The target is a YppE family protein from Peribacillus tepidiphilus. Its binding site is a mostly helical surface, with nonpolar and charged side chains interspersed and loops at the edges. The binder is a 65-residue minibinder that presents two helices to this surface.

Target sequence: MDYENVRSATNDLIRLNNRCNEIFEETRRNDKEPDFYQQVKPFADEVQGTSEKWLELMGNWIKKENPRYIHLIQCIQTVENLNMIAVQAFYPKTSYNRFKSHYQSVDFQLKNILKHVSDCVHGN

Starting binder: NYISKKEIRLMLEILYRPAERLIRALKELKPNGESPEEIRRVERELRRIRRKIRSLERELKRASQ

Here is the predicted structure of the unmutated complex.
């Protein structure tokens, strides 16, 4: 149903966020400029498309369920952060502390949403 | 950290989407008039994103000269 689709899409974003962190760690080890058209843009486009689908699902779910602790603005902020770090992960000069802060914030927000979506299913 | 035009354009594309969503959210919230805290929160976030957009647009203009 709608919440199963939301849960699946949220897990997809968690996996993409983890992929951002893996890319960032690889970038820091290699200290090497990326290939924009073969590496950066394809991944950024994947994250953007996936997060747009997630936002549509979240918008619909929020309208239907009116959850107490999830607001559309936090979802928009999470997607913005995820899409930005998806690009930043490829560049050696990206601040370690800033990247990790954003990565951890996205991870926290997505897992919090996943928990509340799961609570709605089980609470019935 | 972003020095080429193509990288700046990608970052702008990323920021234009949340800006559009926040503008749309304001258009829905303001006629209802029942959520002043939510309106304030959305306006603050839109200002933050617009500041980032303006900064990148200036950088793109310099890179084009």

All structures and binding outcomes here are predicted from models of the complex, not measured. Each mutant of the binder is built on, and compared with, the best design so far, called the baseline.

## Mutant 1: K6P/R21K

In the binder's first helix, Lys6 rests against the target's Phe36 and Tyr37, and Arg21 against its Leu55 and Ile76. Is K6P/R21K predicted to be beneficial, detrimental or neutral?

Prediction: Neutral, so the baseline stays. Pro6 retains only Phe36. Lys21 keeps Leu55 and trades Ile76 for a salt bridge to the target's Glu52, so gains and losses may cancel. Proline is probably tolerated because it sits near the start of the helix.

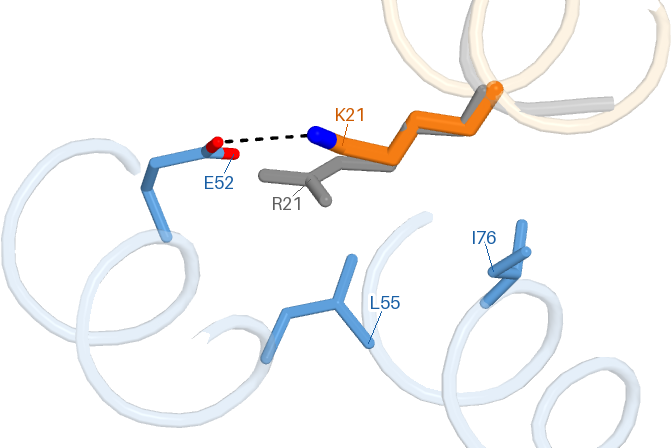
R21K beside the target's Glu52, Leu55 and Ile76, with the old side chain gray, the new one orange and target residues blue. In every panel, a dashed line is a polar contact in that particular model; the text counts only contacts that most of the models share.

## Mutant 2: E7A

Glu7, in the first helix, touches the target's Phe36 and Tyr91 and hydrogen-bonds to the latter. Does E7A make the modelled binder stick better?

Prediction: Yes, it improves binding, and E7A enters the baseline. Ala7 touches only Tyr91, but the binder's Ile3 now meets that ring and Ser4 hydrogen-bonds to it, while Met11 reaches the target's Gln88. Removing a charge from an aromatic patch may let the neighbouring residues settle closer.

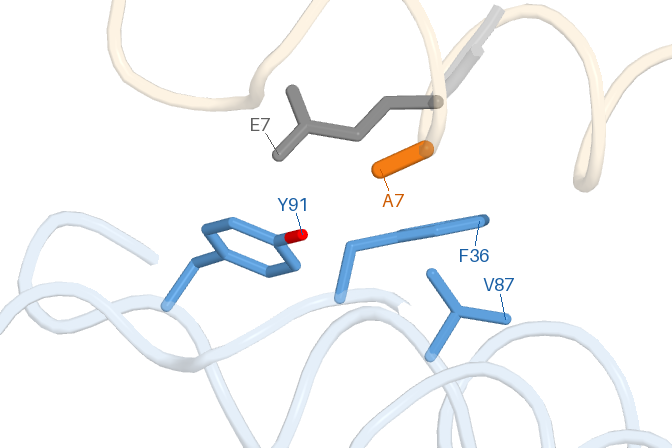
E7A with the target's Phe36, Val87 and Tyr91.

## Mutant 3: I3P/K6A

Ile3, in the binder's N-terminal loop, leans on the target's Tyr91, and Lys6 on its Phe36 and Tyr37. What does I3P/K6A do to predicted binding?

Prediction: It leaves binding essentially unchanged and is not kept. Pro3 still meets Tyr91 and Ala6 still meets Phe36. The Tyr37 contact disappears, as do the new links from the binder's Ser4 and Met11, suggesting that none is essential.

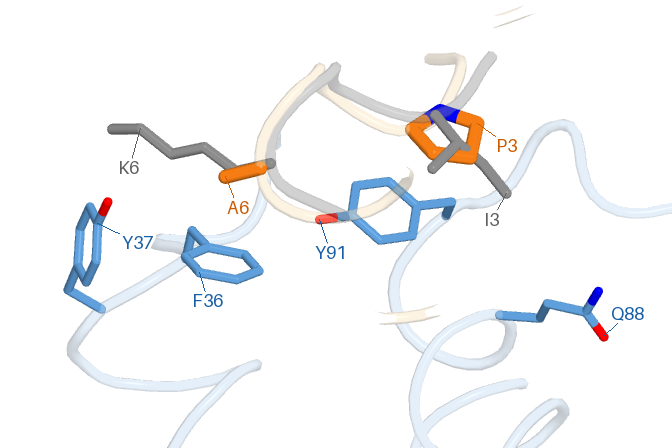
K6A and I3P with the target's Phe36, Tyr37, Gln88 and Tyr91.

## Mutant 4: A7W/R41F

Ala7 touches the target's Tyr91, while Arg41, in the second helix, only grazes its His71 and Ile73. With A7W/R41F present, would we expect a poorer binder?

Prediction: Yes, a poorer one, and the baseline stands. Trp7 spreads across the target's Pro34, Phe36, Val40, Val87, Phe90 and Tyr91, whereas Phe41 finds no lasting partner. The binder's Ser4 loses its hydrogen bond, and Glu45 leaves the target's Ile73. The bulky ring may unseat the binder despite its many contacts, though R41F could also be responsible.

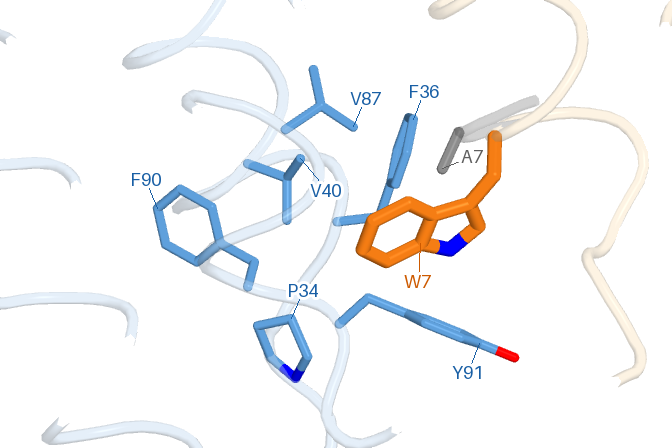
A7W among the target's Pro34, Phe36, Val40, Val87, Phe90 and Tyr91.

## Mutant 5: L10Y/R48K

The first helix's Leu10 nestles against the target's Phe36 and Val87, and the second helix's Arg48 forms a salt bridge with its Glu80. Does L10Y/R48K compromise predicted binding?

Prediction: Yes, it compromises it, so both substitutions are dropped. Tyr10 keeps the old partners, adds the target's Ala44 and hydrogen-bonds to Asp45 and the nearby backbone. However, Lys48 loses the salt bridge and merely brushes the target's Gln77, and the binder's Ile14 slips off the target's Met84. Either the lost charge pair or crowding by tyrosine could outweigh the new bonds.

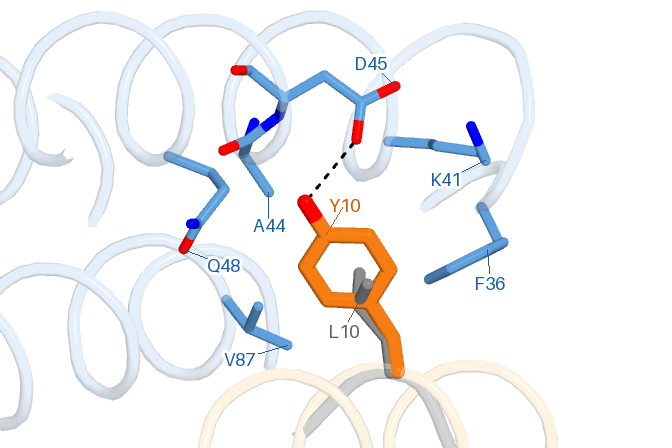
L10Y with the target's Phe36, Ala44, Asp45 and Val87.

## Mutant 6: K6W/L10P

The binder's Lys6 and Leu10 share the target's Phe36, with Lys6 also touching Tyr37 and Leu10 touching Val87. What outcome should we expect from K6W/L10P?

Prediction: Binding is likely to be severely impaired, and the mutant is discarded. The model cannot place the binder reliably, so there are no new contacts to interpret. Proline lacks the backbone hydrogen a helix needs and may disrupt this anchoring turn, but a contribution from Trp6 cannot be excluded.

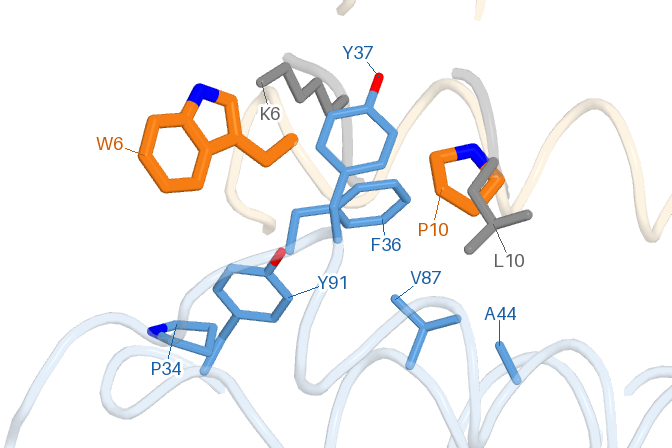
L10P and K6W with the target's Phe36, Tyr37 and Val87.

## Mutant 7: M11L

Met11, in the first helix, lies against the target's Met84, Val87 and Gln88. Which label do we expect for M11L: beneficial, detrimental or neutral?

Prediction: Neutral, and Met11 stays. Leucine gives up Gln88 but covers Met84 and Val87. Nonpolar coverage of these two seems to matter more than methionine's extra reach.

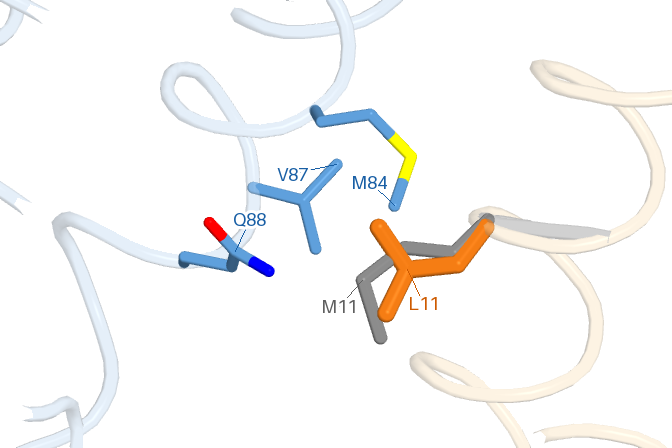
M11L with the target's Met84, Val87 and Gln88.

## Mutant 8: K6S/R21H

The binder's Lys6 contacts the target's Phe36 and Tyr37, and Arg21 its Leu55 and Ile76. Does K6S/R21H give a tighter predicted grip?

Prediction: No, binding stays roughly where it was, as does the baseline. Ser6 touches Phe36 alone. His21 keeps both partners and adds a hydrogen bond to the target's Glu52. Neither position appears to need a long, positively charged side chain.

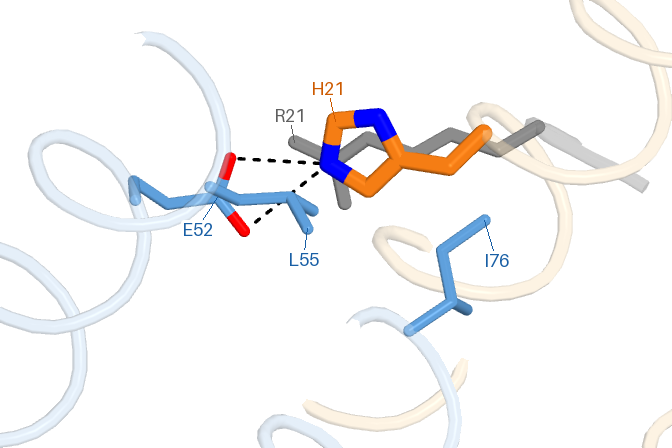
R21H with the target's Glu52, Leu55 and Ile76.

## Mutant 9: A7N/R17A

Ala7 sits against the target's Tyr91. Further along the first helix, Arg17 touches and hydrogen-bonds to the target's Gln48 and forms a salt bridge with its Glu52. How does A7N/R17A affect modelled binding?

Prediction: It greatly impairs binding and is not kept. Asn7 still touches Tyr91, but the binder's Ile3 and Ser4 let go of it, and Ala17 makes no persistent contact. The binder seems to loosen in two places, and the cost cannot be assigned to either substitution alone.

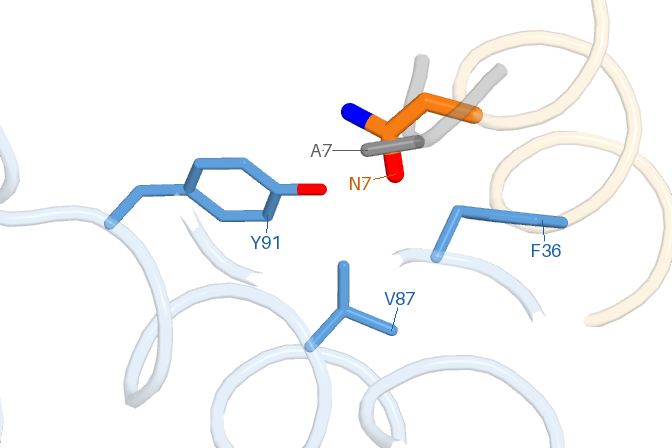
A7N with the target's Phe36, Val87 and Tyr91.

## Mutant 10: K6E/R17Y

The binder's Lys6 lies on the target's Phe36 and Tyr37, while Arg17 engages its Gln48 and Glu52. Suppose we make K6E/R17Y: is the predicted binding poorer?

Prediction: No, about as good as before, and the baseline is retained. Glu6 keeps both aromatic partners despite its reversed charge. Tyr17 lies against the target's Glu52, Leu55 and Val79, and this broad contact may compensate for the lost polar bonds.

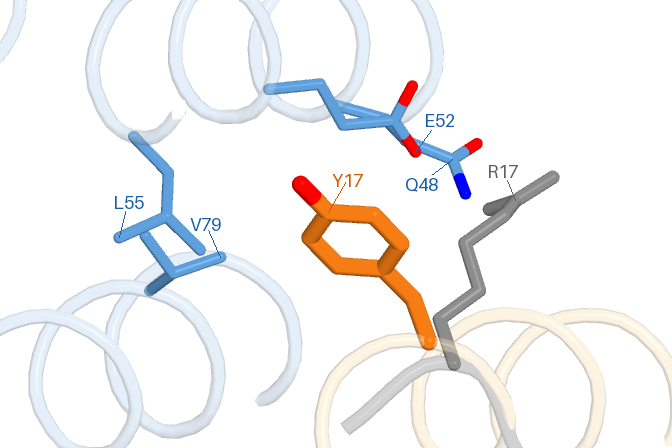
R17Y with the target's Gln48, Glu52, Leu55 and Val79.

## Mutant 11: I3Y/A25L

The binder's Ile3 touches the target's Tyr91, while Ala25, in the first helix, has no regular partner on the target. Is I3Y/A25L expected to compromise binding?

Prediction: No, it is an improvement, and both substitutions join E7A in the baseline. Tyr3 rests on the target's Gln88 and Tyr91 and hydrogen-bonds to Thr94. Leu25 still makes no stable contact. A ring tipped with a hydroxyl plausibly suits this partly polar edge, although Leu25 could help indirectly.

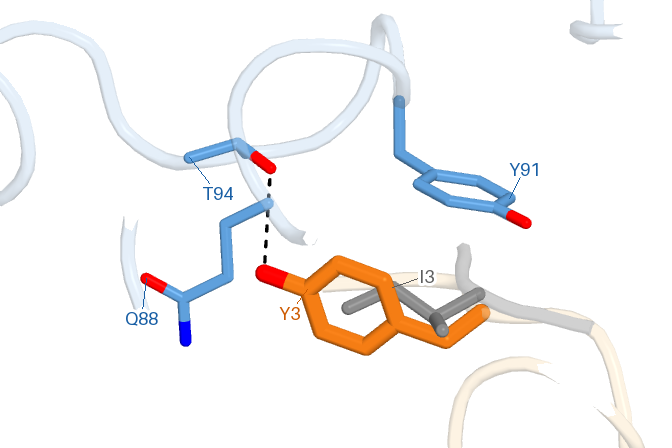
I3Y with the target's Gln88, Tyr91 and Thr94.

## Mutant 12: N1G/R21Y

The binder's terminal Asn1 only skims the target's Lys93, and Arg21 contacts its Leu55 and Ile76. How should we expect N1G/R21Y to compare with the baseline?

Prediction: Likely comparable, so it is not adopted. Gly1 stays marginal and Tyr21 keeps only Ile76. The binder's Arg48 picks up the target's Gln77 and Asn81, while its Arg17, Pro18 and Leu22 shed contacts. The interface appears to rearrange without net gain.

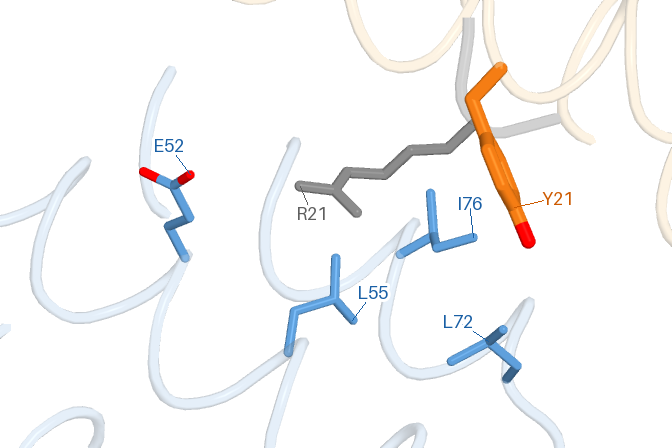
R21Y with the target's Glu52, Leu55, Leu72 and Ile76.

## Mutant 13: A7Q/R17Y

The binder's Ala7 meets the target's Tyr91, and Arg17 touches its Gln48 and pairs with its Glu52. Does the model class A7Q/R17Y as beneficial, detrimental or neutral?

Prediction: Neutral, leaving the baseline in place. Tyr17 again covers the target's Glu52, Leu55 and Val79. Gln7 touches the target's Phe36 and Tyr91 and hydrogen-bonds to Tyr91, as glutamate did, while the binder's Tyr3 and Ser4 lose their hydrogen bonds. Position 7 can apparently take a longer, uncharged side chain, at least alongside Tyr17.

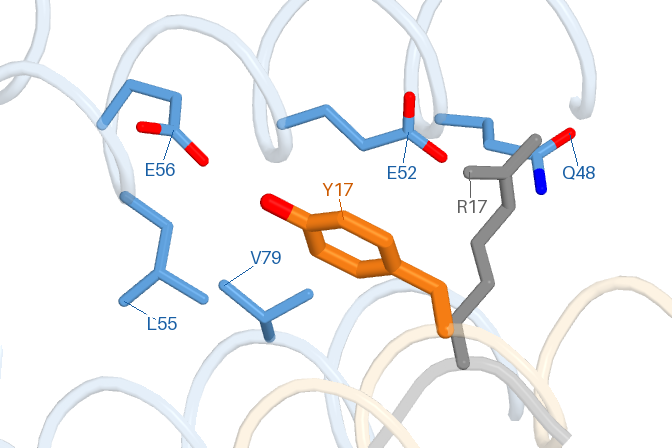
R17Y with the target's Gln48, Glu52, Leu55 and Val79.

## Mutant 14: S4K/E45Q

Ser4, in the binder's opening loop, hydrogen-bonds to the target's Tyr91. Glu45, in the second helix, touches the target's Ile73 and Gln77, hydrogen-bonds to Gln77 and sits near the like-charged Glu80. Does S4K/E45Q help the modelled binder stick?

Prediction: No, it makes binding much worse and is discarded. No dependable bound arrangement emerges, even though glutamine would remove the repulsion. The contacts do not explain the collapse. Other mutants lose the Ser4 hydrogen bond harmlessly, so lysine's bulk or charge, or the loss of Glu45, may matter more.

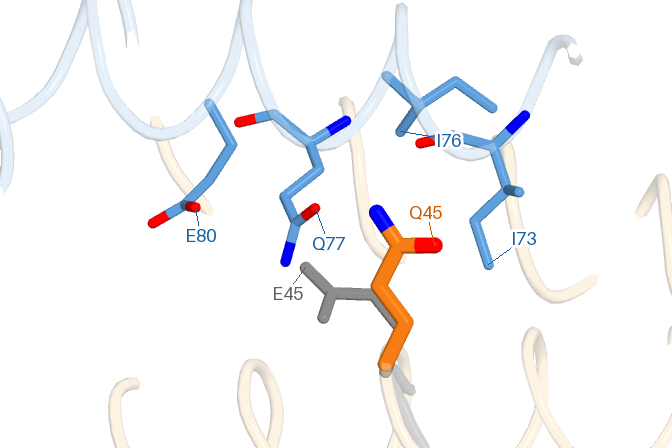
E45Q laid onto the baseline's pose, with the target's Ile73, Ile76, Gln77 and Glu80.

## Mutant 15: Y2F/R17W

Tyr2, in the same binder loop, lies against the target's Lys93, and Arg17 contacts its Gln48 and Glu52. What is the predicted effect of Y2F/R17W?

Prediction: It leaves binding about the same and is not carried forward. Phe2 keeps the Lys93 contact, so the hydroxyl seems dispensable. Trp17 covers the target's Glu52, Leu55 and Val79, as tyrosine does, again suggesting that a ring can stand in for the salt bridge.

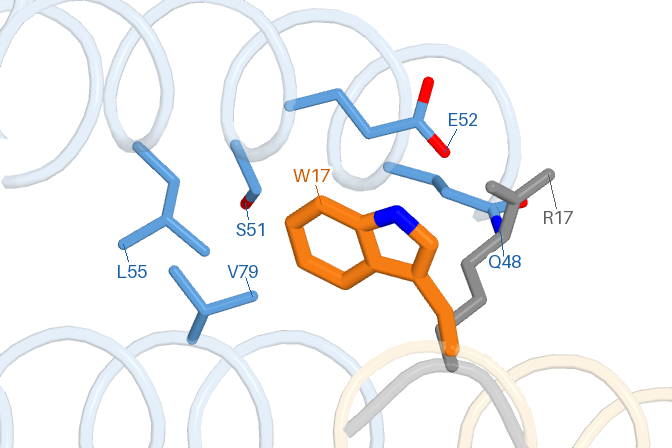
R17W with the target's Gln48, Glu52, Leu55 and Val79.

## Mutant 16: P18I/I49V

Pro18, in the middle of the first helix, touches the target's Glu80. Ile49, in the second, has no consistent target contact. Would P18I/I49V make a poorer binder in the model?

Prediction: No, a better one, and both substitutions are kept. Ile18 meets the target's Ile76 as well as Glu80, while Val49 only grazes Glu80. The binder's Leu25 now reaches the target's Leu72 and Ile73, and its Glu38 reaches His71, although Arg17 leaves Gln48 and Arg21 leaves Ile76. Replacing proline may regularise the helix and seat its far end on this nonpolar patch, but the two substitutions are not tested apart.

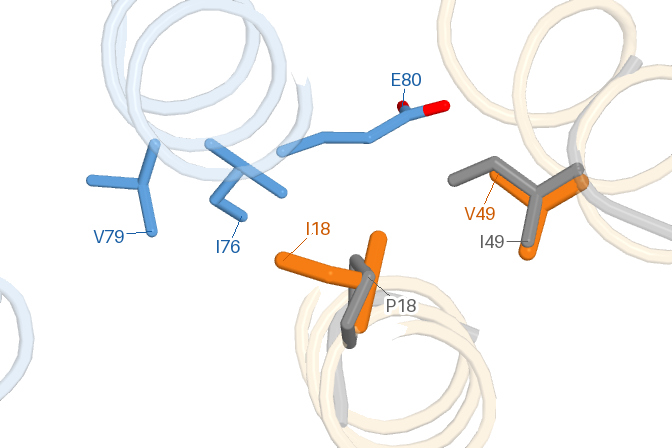
P18I and I49V with the target's Ile76, Val79 and Glu80.

## What this target wants

The best design is mutant 16, carrying I3Y/E7A/P18I/A25L/I49V. It is predicted to bind far better than the starting design, with a confidently modelled interface.

Final binder: NYYSKKAIRLMLEILYRIAERLIRLLKELKPNGESPEEIRRVERELRRVRRKIRSLERELKRASQ

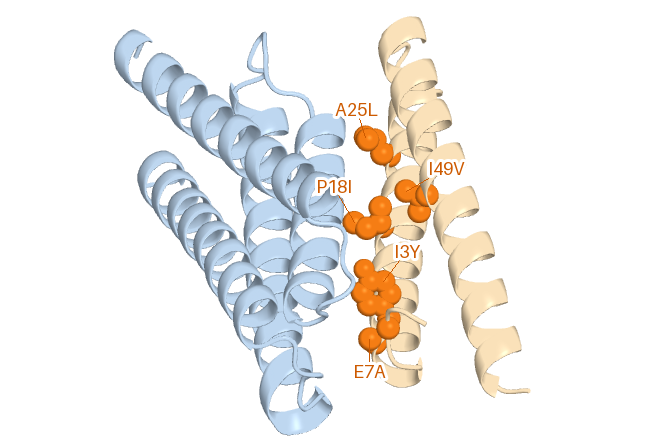
The final complex, with the target pale blue, the binder pale orange and side chains that differ from the start as orange spheres.

The predictions favor a nonpolar stripe along the binder's first helix. Leu10, Met11 (or leucine), Ile14 and Leu15 cover the target's Phe36, Met84 and Val87, and Ile18, Leu22 and Leu25 extend the stripe to its Leu72, Ile73 and Ile76. Near the target's Tyr91, they favor tyrosine at binder position 3 and alanine over glutamate at position 7, the only gain traced to a single substitution.

Binder position 17 appears to need a large side chain, either arginine to pair with the target's Glu52 or an aromatic ring to cover the adjacent surface. Positions 6 and 21 accept varied chemistry. On the second helix, the favored design holds the target's Ile73 and Gln77 through Arg41, Val42 and Glu45, and pairs Lys52 with the target's Glu80.

The predictions disfavor A7W/R41F and L10Y/R48K, despite their added contacts, and strongly disfavor K6W/L10P, A7N/R17A and S4K/E45Q. Because these come in pairs, the cautions are inferences: avoid crowding binder positions 7 and 10, putting proline deep in the contact helix, stripping position 17 of its reach, or assuming that a nearby like charge makes Glu45 expendable.